Target, a hemerythrin-like domain-containing protein from a Rhodocyclaceae bacterium: MPTDAPAPPDSPSETGADGAARHQLTRHFERVAQALLRMSAQILSVCPELRDEHGCHCRRHHNPRCASRLVETLAEVVRTCERHLEHEQALLRANGLHTLQPGLWWQHLRDHADFMCHLHRIADAVEHVPTPQSMAEVLALFDQFWLEHCHARHPADLEVVRGR

Starting design, an 87-residue minibinder: MKYEIEEVEDELVDEIENIRAFLIRDPESKKSLYFYADENGEEILDYESLIFSIFHFQRKYFGKTEEEAKEIAEEVLEEALKRIKER

Predicted starting complex, target first:
């Protein structure tokens, strides 16, 4: 009686389930980085003098039109950040980060919650007393989040959820 | 109703099959929260993270006690689930 010795099933590959999950997360992480860059550009387009330490020198510093643009820009920034960070959490959970590495999972939730809390405080301040300084605080917050969260943590996330 | 909720279109939705995206908004504070649910509206996909996010916000931003923040977080998500099922 001949023995069937079928070829062993292949390990997951970059084009299989593991590859799809890693590609999906890589695309998301790239979108977060690009969103931070786009939002930075939006802020700078409203007040180019944010690049200078001396603040705004325009004759219409207290112009209500400028204040309205700052408020509108921050509202859009808040919504964009919330959407991308909630999506990141959903993707990481769907790929099992919460069980495979609970410490990394909870650190993501803390990082995101702290970032959004800080961003909301700035947005509320702008609604009451809009200043170019408030927008500079957002830029600084983006730089800190990029370095301490995106750059520092996202590579480890990819290693965990590769299906290993 | 204290909270406003709407289903939103989101290009990110297609990266996780069969999900729906929602926005819930407190009209008084104007704070909003973005979240995902399954296609039948039976489960919030990131429930634990949403509970934590709301709890954290109530504690750090509004200065609520731990007990108050827990109650608010549960109330918000219970309301969201109820409205998702109605849609």
């Amino acid at each position: 009686m001949p023995t069937d010795a079928p070829a062993p099933p292949d390990s997951p590959s970059e084009t299989g389930a593991d590859g799809a999950a890693r590609h999906q997360l890589t695309r998301h992480f790239e979108r977060v980085a690009q969103a931070l860059l786009r939002m930075s550009a939006q802020i700078l387009s409203v007040c180019p003098e944010l690049r200078d330490e001396h603040g705004c020198h325009c004759r219409r510093h207290h112009n209500p039109r400028c204040a309205s643009r700052l408020v509108e820009t921050l509202a859009e920034v808040v919504r964009t950040c919330e959407r991308h960070l909630e999506h990141e959490q959903a993707l990481l959970r769907a790929n099992g980060l919460h069980t495979l590495q609970p410490g990394l999972w909870w650190q993501h939730l803390r990082d995101h919650a702290d970032f959004m809390c800080h961003l909301h405080r700035i947005a509320d301040a702008v609604e009451h007393v809009p200043t170019p300084q408030s927008m500079a605080e957002v830029l600084a917050l983006f730089d800190q989040f990029w370095l301490e969260h995106c750059h520092a943590r996202h590579p480890a996330d990819l290693e965990v959820v590769r299906g290993r | 109703m204290k909270y406003e909720i709407e289903e939103v279109e989101d290009e990110l939705v297609d990266e996780i099959e069969n999900i729906r995206a929602f926005l819930i908004r407190d009209p008084e504070s104007k704070k909003s929260l973005y979240f995902y649910a399954d296609e039948n509206g039976e489960e919030i996909l990131d429930y634990e993270s949403l509970i934590f996010s709301i709890f954290h916000f109530q504690r750090k931003y509004f200065g609520k006690t731990e007990e108050e923040a827990k109650e608010i977080a549960e109330e918000v998500l219970e309301e969201a689930l109820k409205r998702i099922k109605e849609r």

The site lay across the target's helices. Binder loops met target Q24, R27, R31 and H87, a binder strand ran past target E82, R83 and E86, and a binder helix covered the target surface from W106 to D124. All structures and binding changes described here were computed by a model assessing predicted interfaces, and none was measured.

The first variant combined the binder edits Y34F and S53H, and its predicted binding was stronger. On the strand, F34 kept the tyrosine's backbone hydrogen bond to target E82 and its packing against E82, R83 and E86. In the helix, S53 had only grazed target E86, whereas the longer H53 hydrogen-bonded to target Q89 and the L109 backbone and rested against A113. Either edit could have contributed, and both were carried forward.

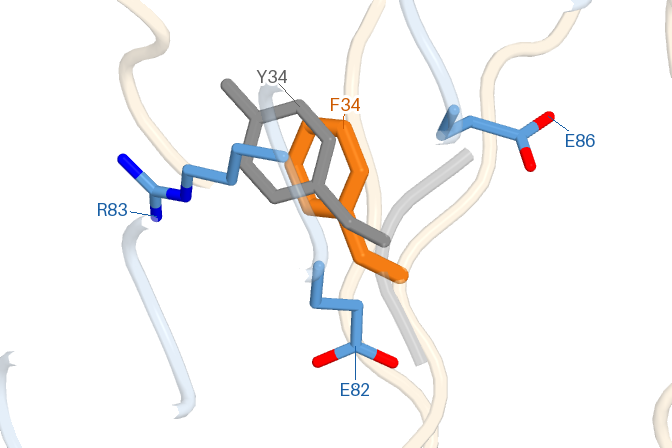
Binder edit Y34F beside target E82, R83 and E86, with the old side chain in gray, the new one in orange and target residues in blue. These views use one predicted model apiece and draw its polar contacts as dashes; a bond that most other predictions lack is treated as absent in the text.

K60R, in the binder helix, left predicted binding about the same. Arginine retained the backbone hydrogen bond to target R121 and formed a salt bridge with target D114. That charge pair brought no clear benefit, and the edit was not kept.

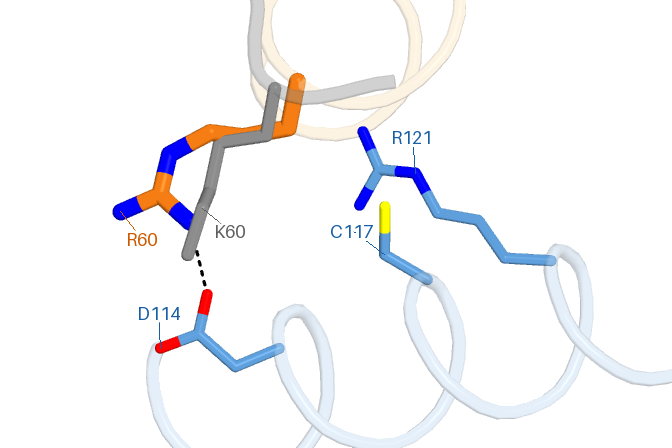
Binder edit K60R with target D114, C117 and R121.

Together, L12Y, L23W and H56E strengthened predicted binding. Loop residue L12 had lain against target H87, and tyrosine extended this contact to target R31 and H84, hydrogen-bonding to the latter. Strand residue L23 had scarcely reached target E82, while the broad tryptophan ring covered both R79 and E82.

Binder E56 stayed against target A113 but exchanged the histidine's hydrogen bond to D114 for a close approach of like charges. The added aromatic contacts may have outweighed that cost, although the edits were not separated. All three entered the best design so far.

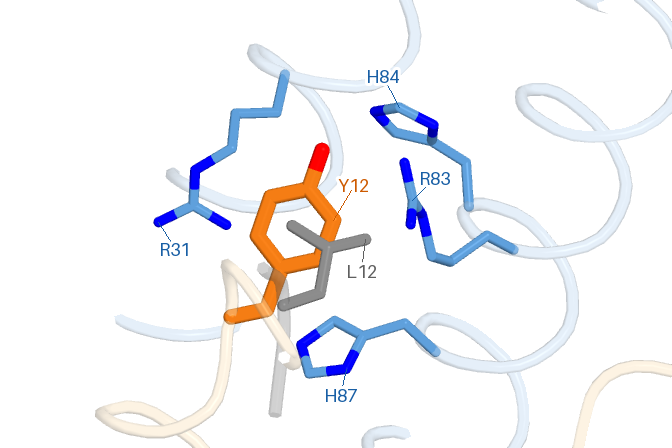
Binder edit L12Y with target R31, R83, H84 and H87.

With I16L, in a binder loop, predicted binding was stronger. Both isomers sat against target H87, A90 and L91, and the only contact gained was elsewhere, between binder K31 and target H120. Leucine branches farther from the backbone and may have fitted this largely nonpolar patch better, but the contacts did not establish why. L16 was retained.

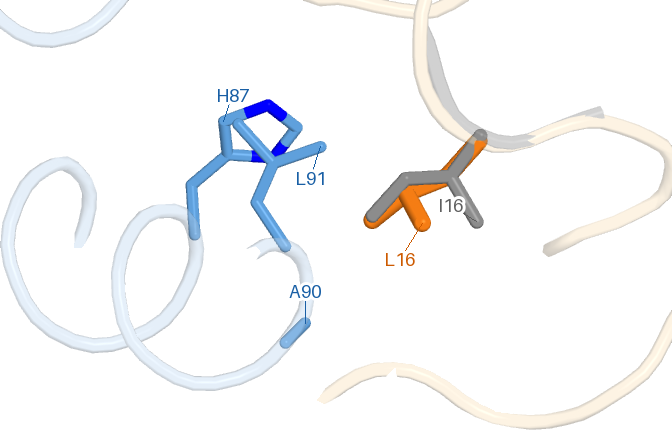
Binder edit I16L with target H87, A90 and L91.

F34Y restored the starting tyrosine and made predicted binding much weaker. The ring still lay across target E82, R83 and E86, but the backbone hydrogen bond to E82 disappeared, as did the packing of binder E15 against target Q24. Tyrosine had made that bond in the starting design, so its hydroxyl may have been harder to accommodate in the edited interface. F34 stayed.

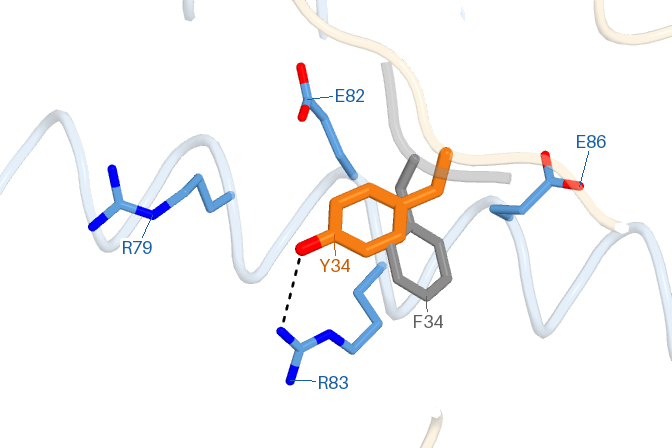
Binder edit F34Y with target R79, E82, R83 and E86.

A variant carrying L33Y and E56R had far weaker predicted binding than the best design so far. Beforehand, strand residue L33 had made only glancing contact with target E82, and helix residue E56 had sat against target A113, near D114. Arginine might have been expected to suit that acidic neighbor, but the variant could not be placed reliably on the target, leaving no contacts to interpret. Neither edit could be blamed alone, and both were dropped.

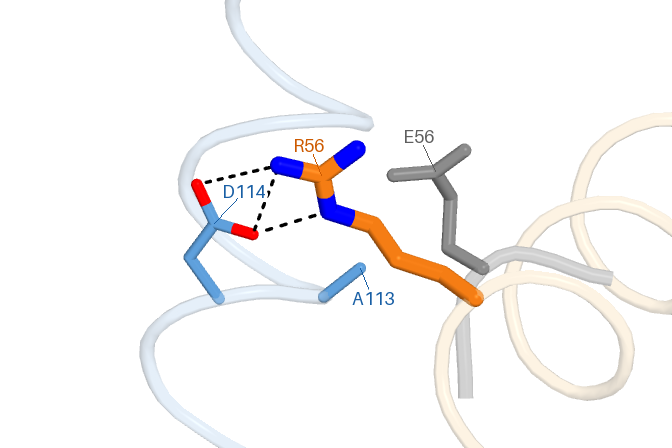
Binder edit E56R with target A113 and D114.

F34N weakened predicted binding sharply. Asparagine still touched target R83 and E86 but lost both the packing and the backbone hydrogen bond at E82. Binder W23 also lost its packing there, and binder Y36 lost a hydrogen bond to target H87. New contacts, including a hydrogen bond from binder S32 to target E82, did not compensate. A small polar amide probably could not replace a ring lying over the hydrocarbon portions of these charged side chains, and the edit was discarded.

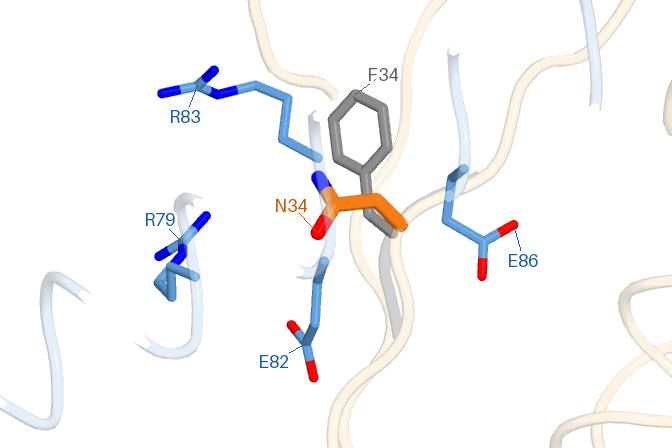
Binder edit F34N with target R79, E82, R83 and E86.

Predicted binding was weaker with the loop edit V8I. Valine and isoleucine each only brushed target R83, and binder H53 gained packing against target L109. These contacts did not explain the decline. The best design so far kept V8.

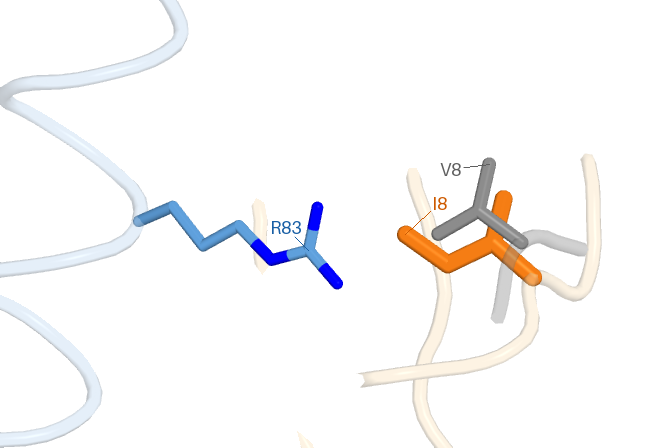
Binder edit V8I with target R83.

Pairing K60R with Y61L in the binder helix gave stronger predicted binding. By this stage K60 already had a salt bridge to target D114 and a backbone hydrogen bond to R121. Arginine kept both and added packing against target D114 and C117, despite approaching the positive charge of R121. Binder Y61 had contacted target H120 and R121 and hydrogen-bonded to D124, whereas leucine settled against C117 and H120.

Because K60R alone had been neutral in an earlier design, the gain may have come from Y61L or from the two residues closing around target C117 together. Both edits were carried forward.

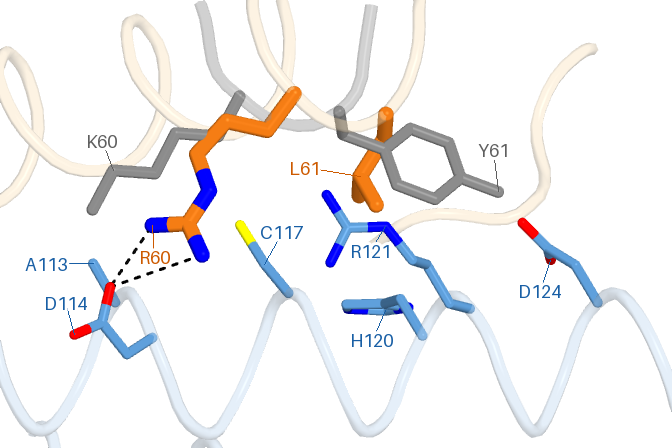
Binder edits K60R and Y61L with target A113, D114, C117, H120, R121 and D124.

The combination of F34I and F57R weakened predicted binding. Of the phenylalanine's contacts, I34 kept only target R83, giving up E86 and both interactions with E82. In the helix, F57 had covered target M116, C117 and H120, and arginine abandoned that patch for a salt bridge with target E82. The new charge pair apparently did not repay the loss of two packed rings, though the share of each edit was unresolved. Neither was kept.

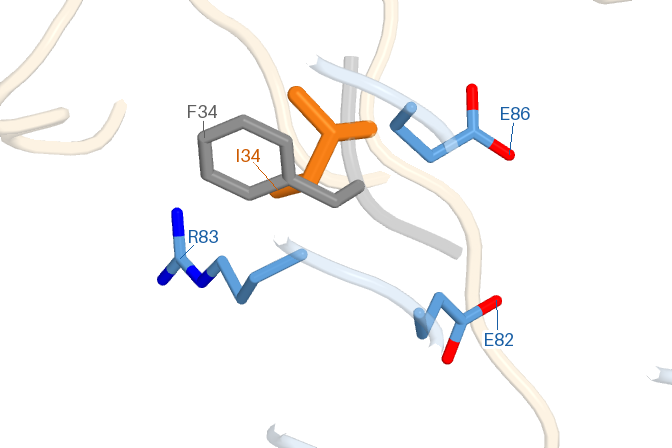
Binder edit F34I with target E82, R83 and E86.

Y12A produced little change in predicted binding. Alanine still touched target H87 but no longer reached R31, and binder L16 and Y36 lost contacts with target H87. The large ring therefore seemed dispensable in this design, which argued against crediting L12Y alone for the earlier gain. With no advantage to alanine, Y12 remained.

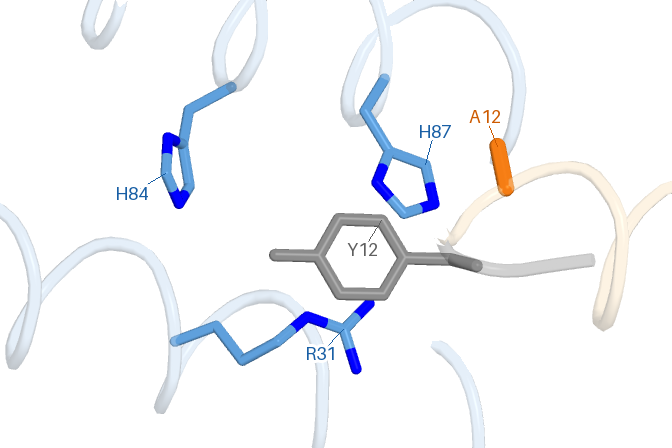
Binder edit Y12A with target R31, H84 and H87.

After the loop edit E15S, predicted binding was essentially unchanged. Glutamate had formed salt bridges with target R27 and R31, hydrogen-bonded to H87 and leaned on Q24, while serine only skimmed Q24, H87 and L91. Polar contacts compete with water, which may explain why such a well-connected residue added so little. The edit was not adopted.

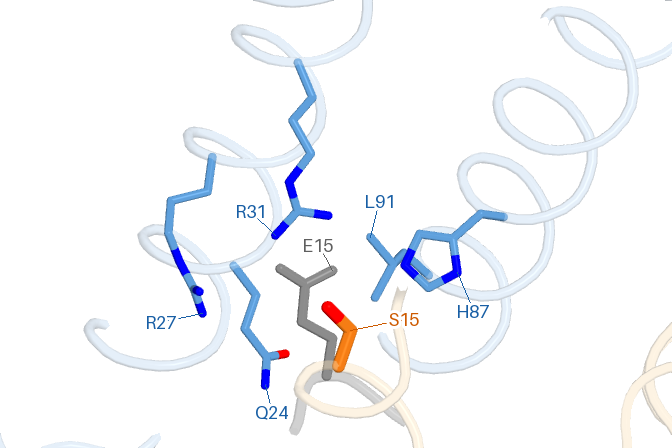
Binder edit E15S with target Q24, R27, R31, H87 and L91.

The variant with L45H and F52Y roughly matched the best design so far in predicted binding. Loop position 45 traded a backbone hydrogen bond to target R93 for packing against A90, and neighboring binder D46 lost its hydrogen bond to target Q89. In the helix, Y52 kept the ring's contacts with target W106, L109 and R110 and added A113. Gains and losses may have canceled, and neither edit was retained.

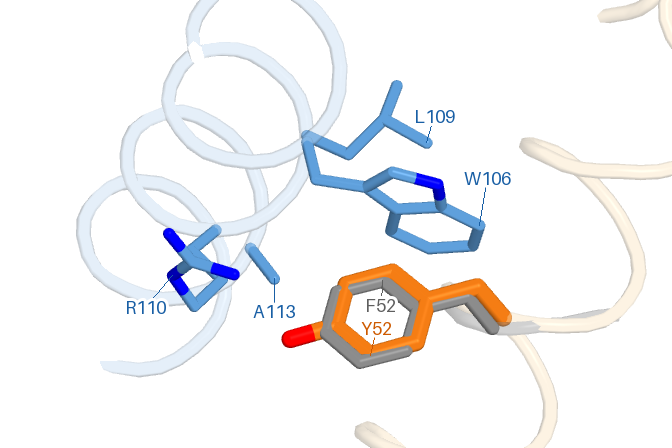
Binder edit F52Y with target W106, L109, R110 and A113.

D14L made no appreciable difference to predicted binding. Aspartate had made a backbone hydrogen bond to target Q24, whereas leucine found no consistent partner, and binder L16 lost contact with target A90. This loop position appeared to contribute little, and D14 stayed.

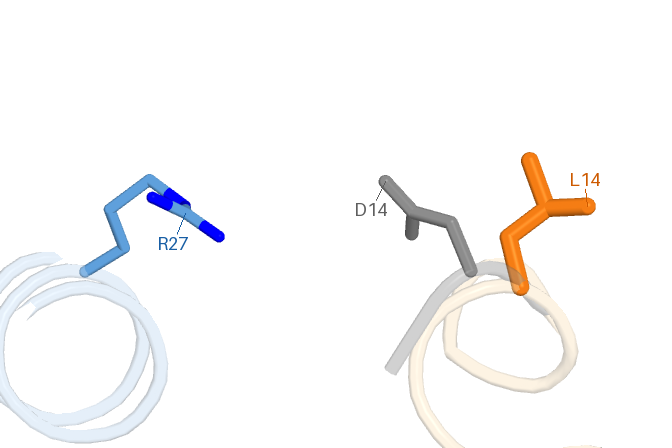
Binder edit D14L with target R27.

When F52Y was combined with L61F, predicted binding held steady. Y52 contacted target W106, L109 and R110 just as phenylalanine had. At binder position 61, the larger ring kept target H120 but left C117 for R121 and D124. Hydrogen bonds also shifted, with binder H53 exchanging the target L109 backbone for Q89. Both positions seemed to tolerate another bulky side chain, but neither edit was carried forward.

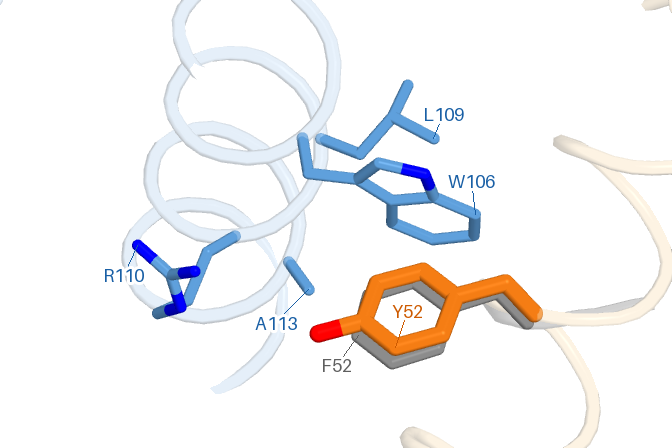
Binder edit F52Y beside target W106, L109, R110 and A113.

F34V with F52M gave much weaker predicted binding. Valine retained only target R83, losing the packing against E82 and E86 and the backbone hydrogen bond to E82, although binder L33 picked up contacts with that glutamate. M52 kept target W106 and L109 but not R110. The decline fitted the other replacements of F34, though a cost from methionine could not be excluded. Both edits were rejected.

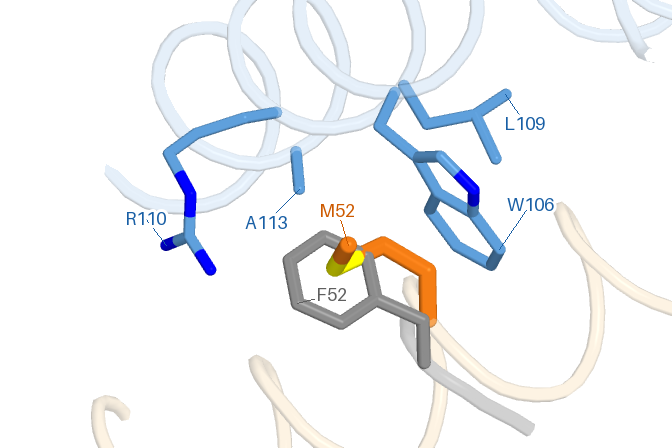
Binder edit F52M with target W106, L109, R110 and A113.

The best design overall carried L12Y, I16L, L23W, Y34F, S53H, H56E, K60R and Y61L. Its interface was modelled with confidence, and its predicted binding was far stronger than that of the starting design.

Final sequence: MKYEIEEVEDEYVDELENIRAFWIRDPESKKSLFFYADENGEEILDYESLIFHIFEFQRRLFGKTEEEAKEIAEEVLEEALKRIKER

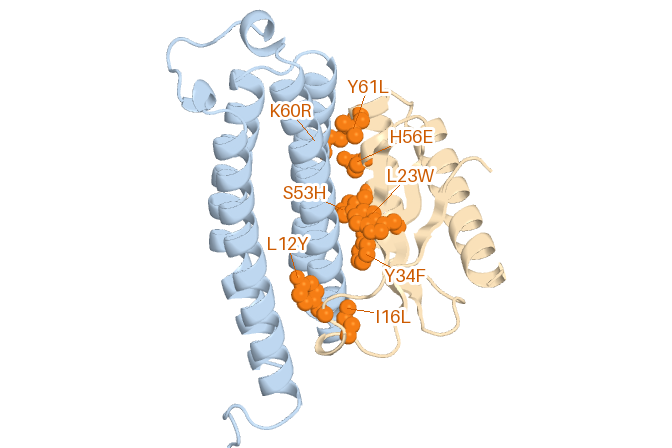
The whole final complex, with the target in pale blue, the binder in pale orange and side chains that differ from the start as orange spheres.

Against this target, the predictions most clearly favored phenylalanine at binder position 34, lying across target E82, R83 and E86 with a backbone hydrogen bond to E82. They also preferred leucine to isoleucine at position 16, against target H87, A90 and L91. Binder W23 over target R79 and E82, binder H53 at the target L109 backbone, and binder R60 and L61 around target C117 were favored only as parts of combined edits. The best helix also presented aromatic rings at position 52, toward target W106 and L109, and position 57, toward target M116, C117 and H120.

Binder positions 12, 14 and 15 tolerated the replacements tried, and salt bridges were a poor guide to predicted binding. The predictions disfavored V8I, the L33Y and E56R pair, and every variant that replaced F34, whether with tyrosine, with asparagine or, alongside another edit, with a branched aliphatic residue.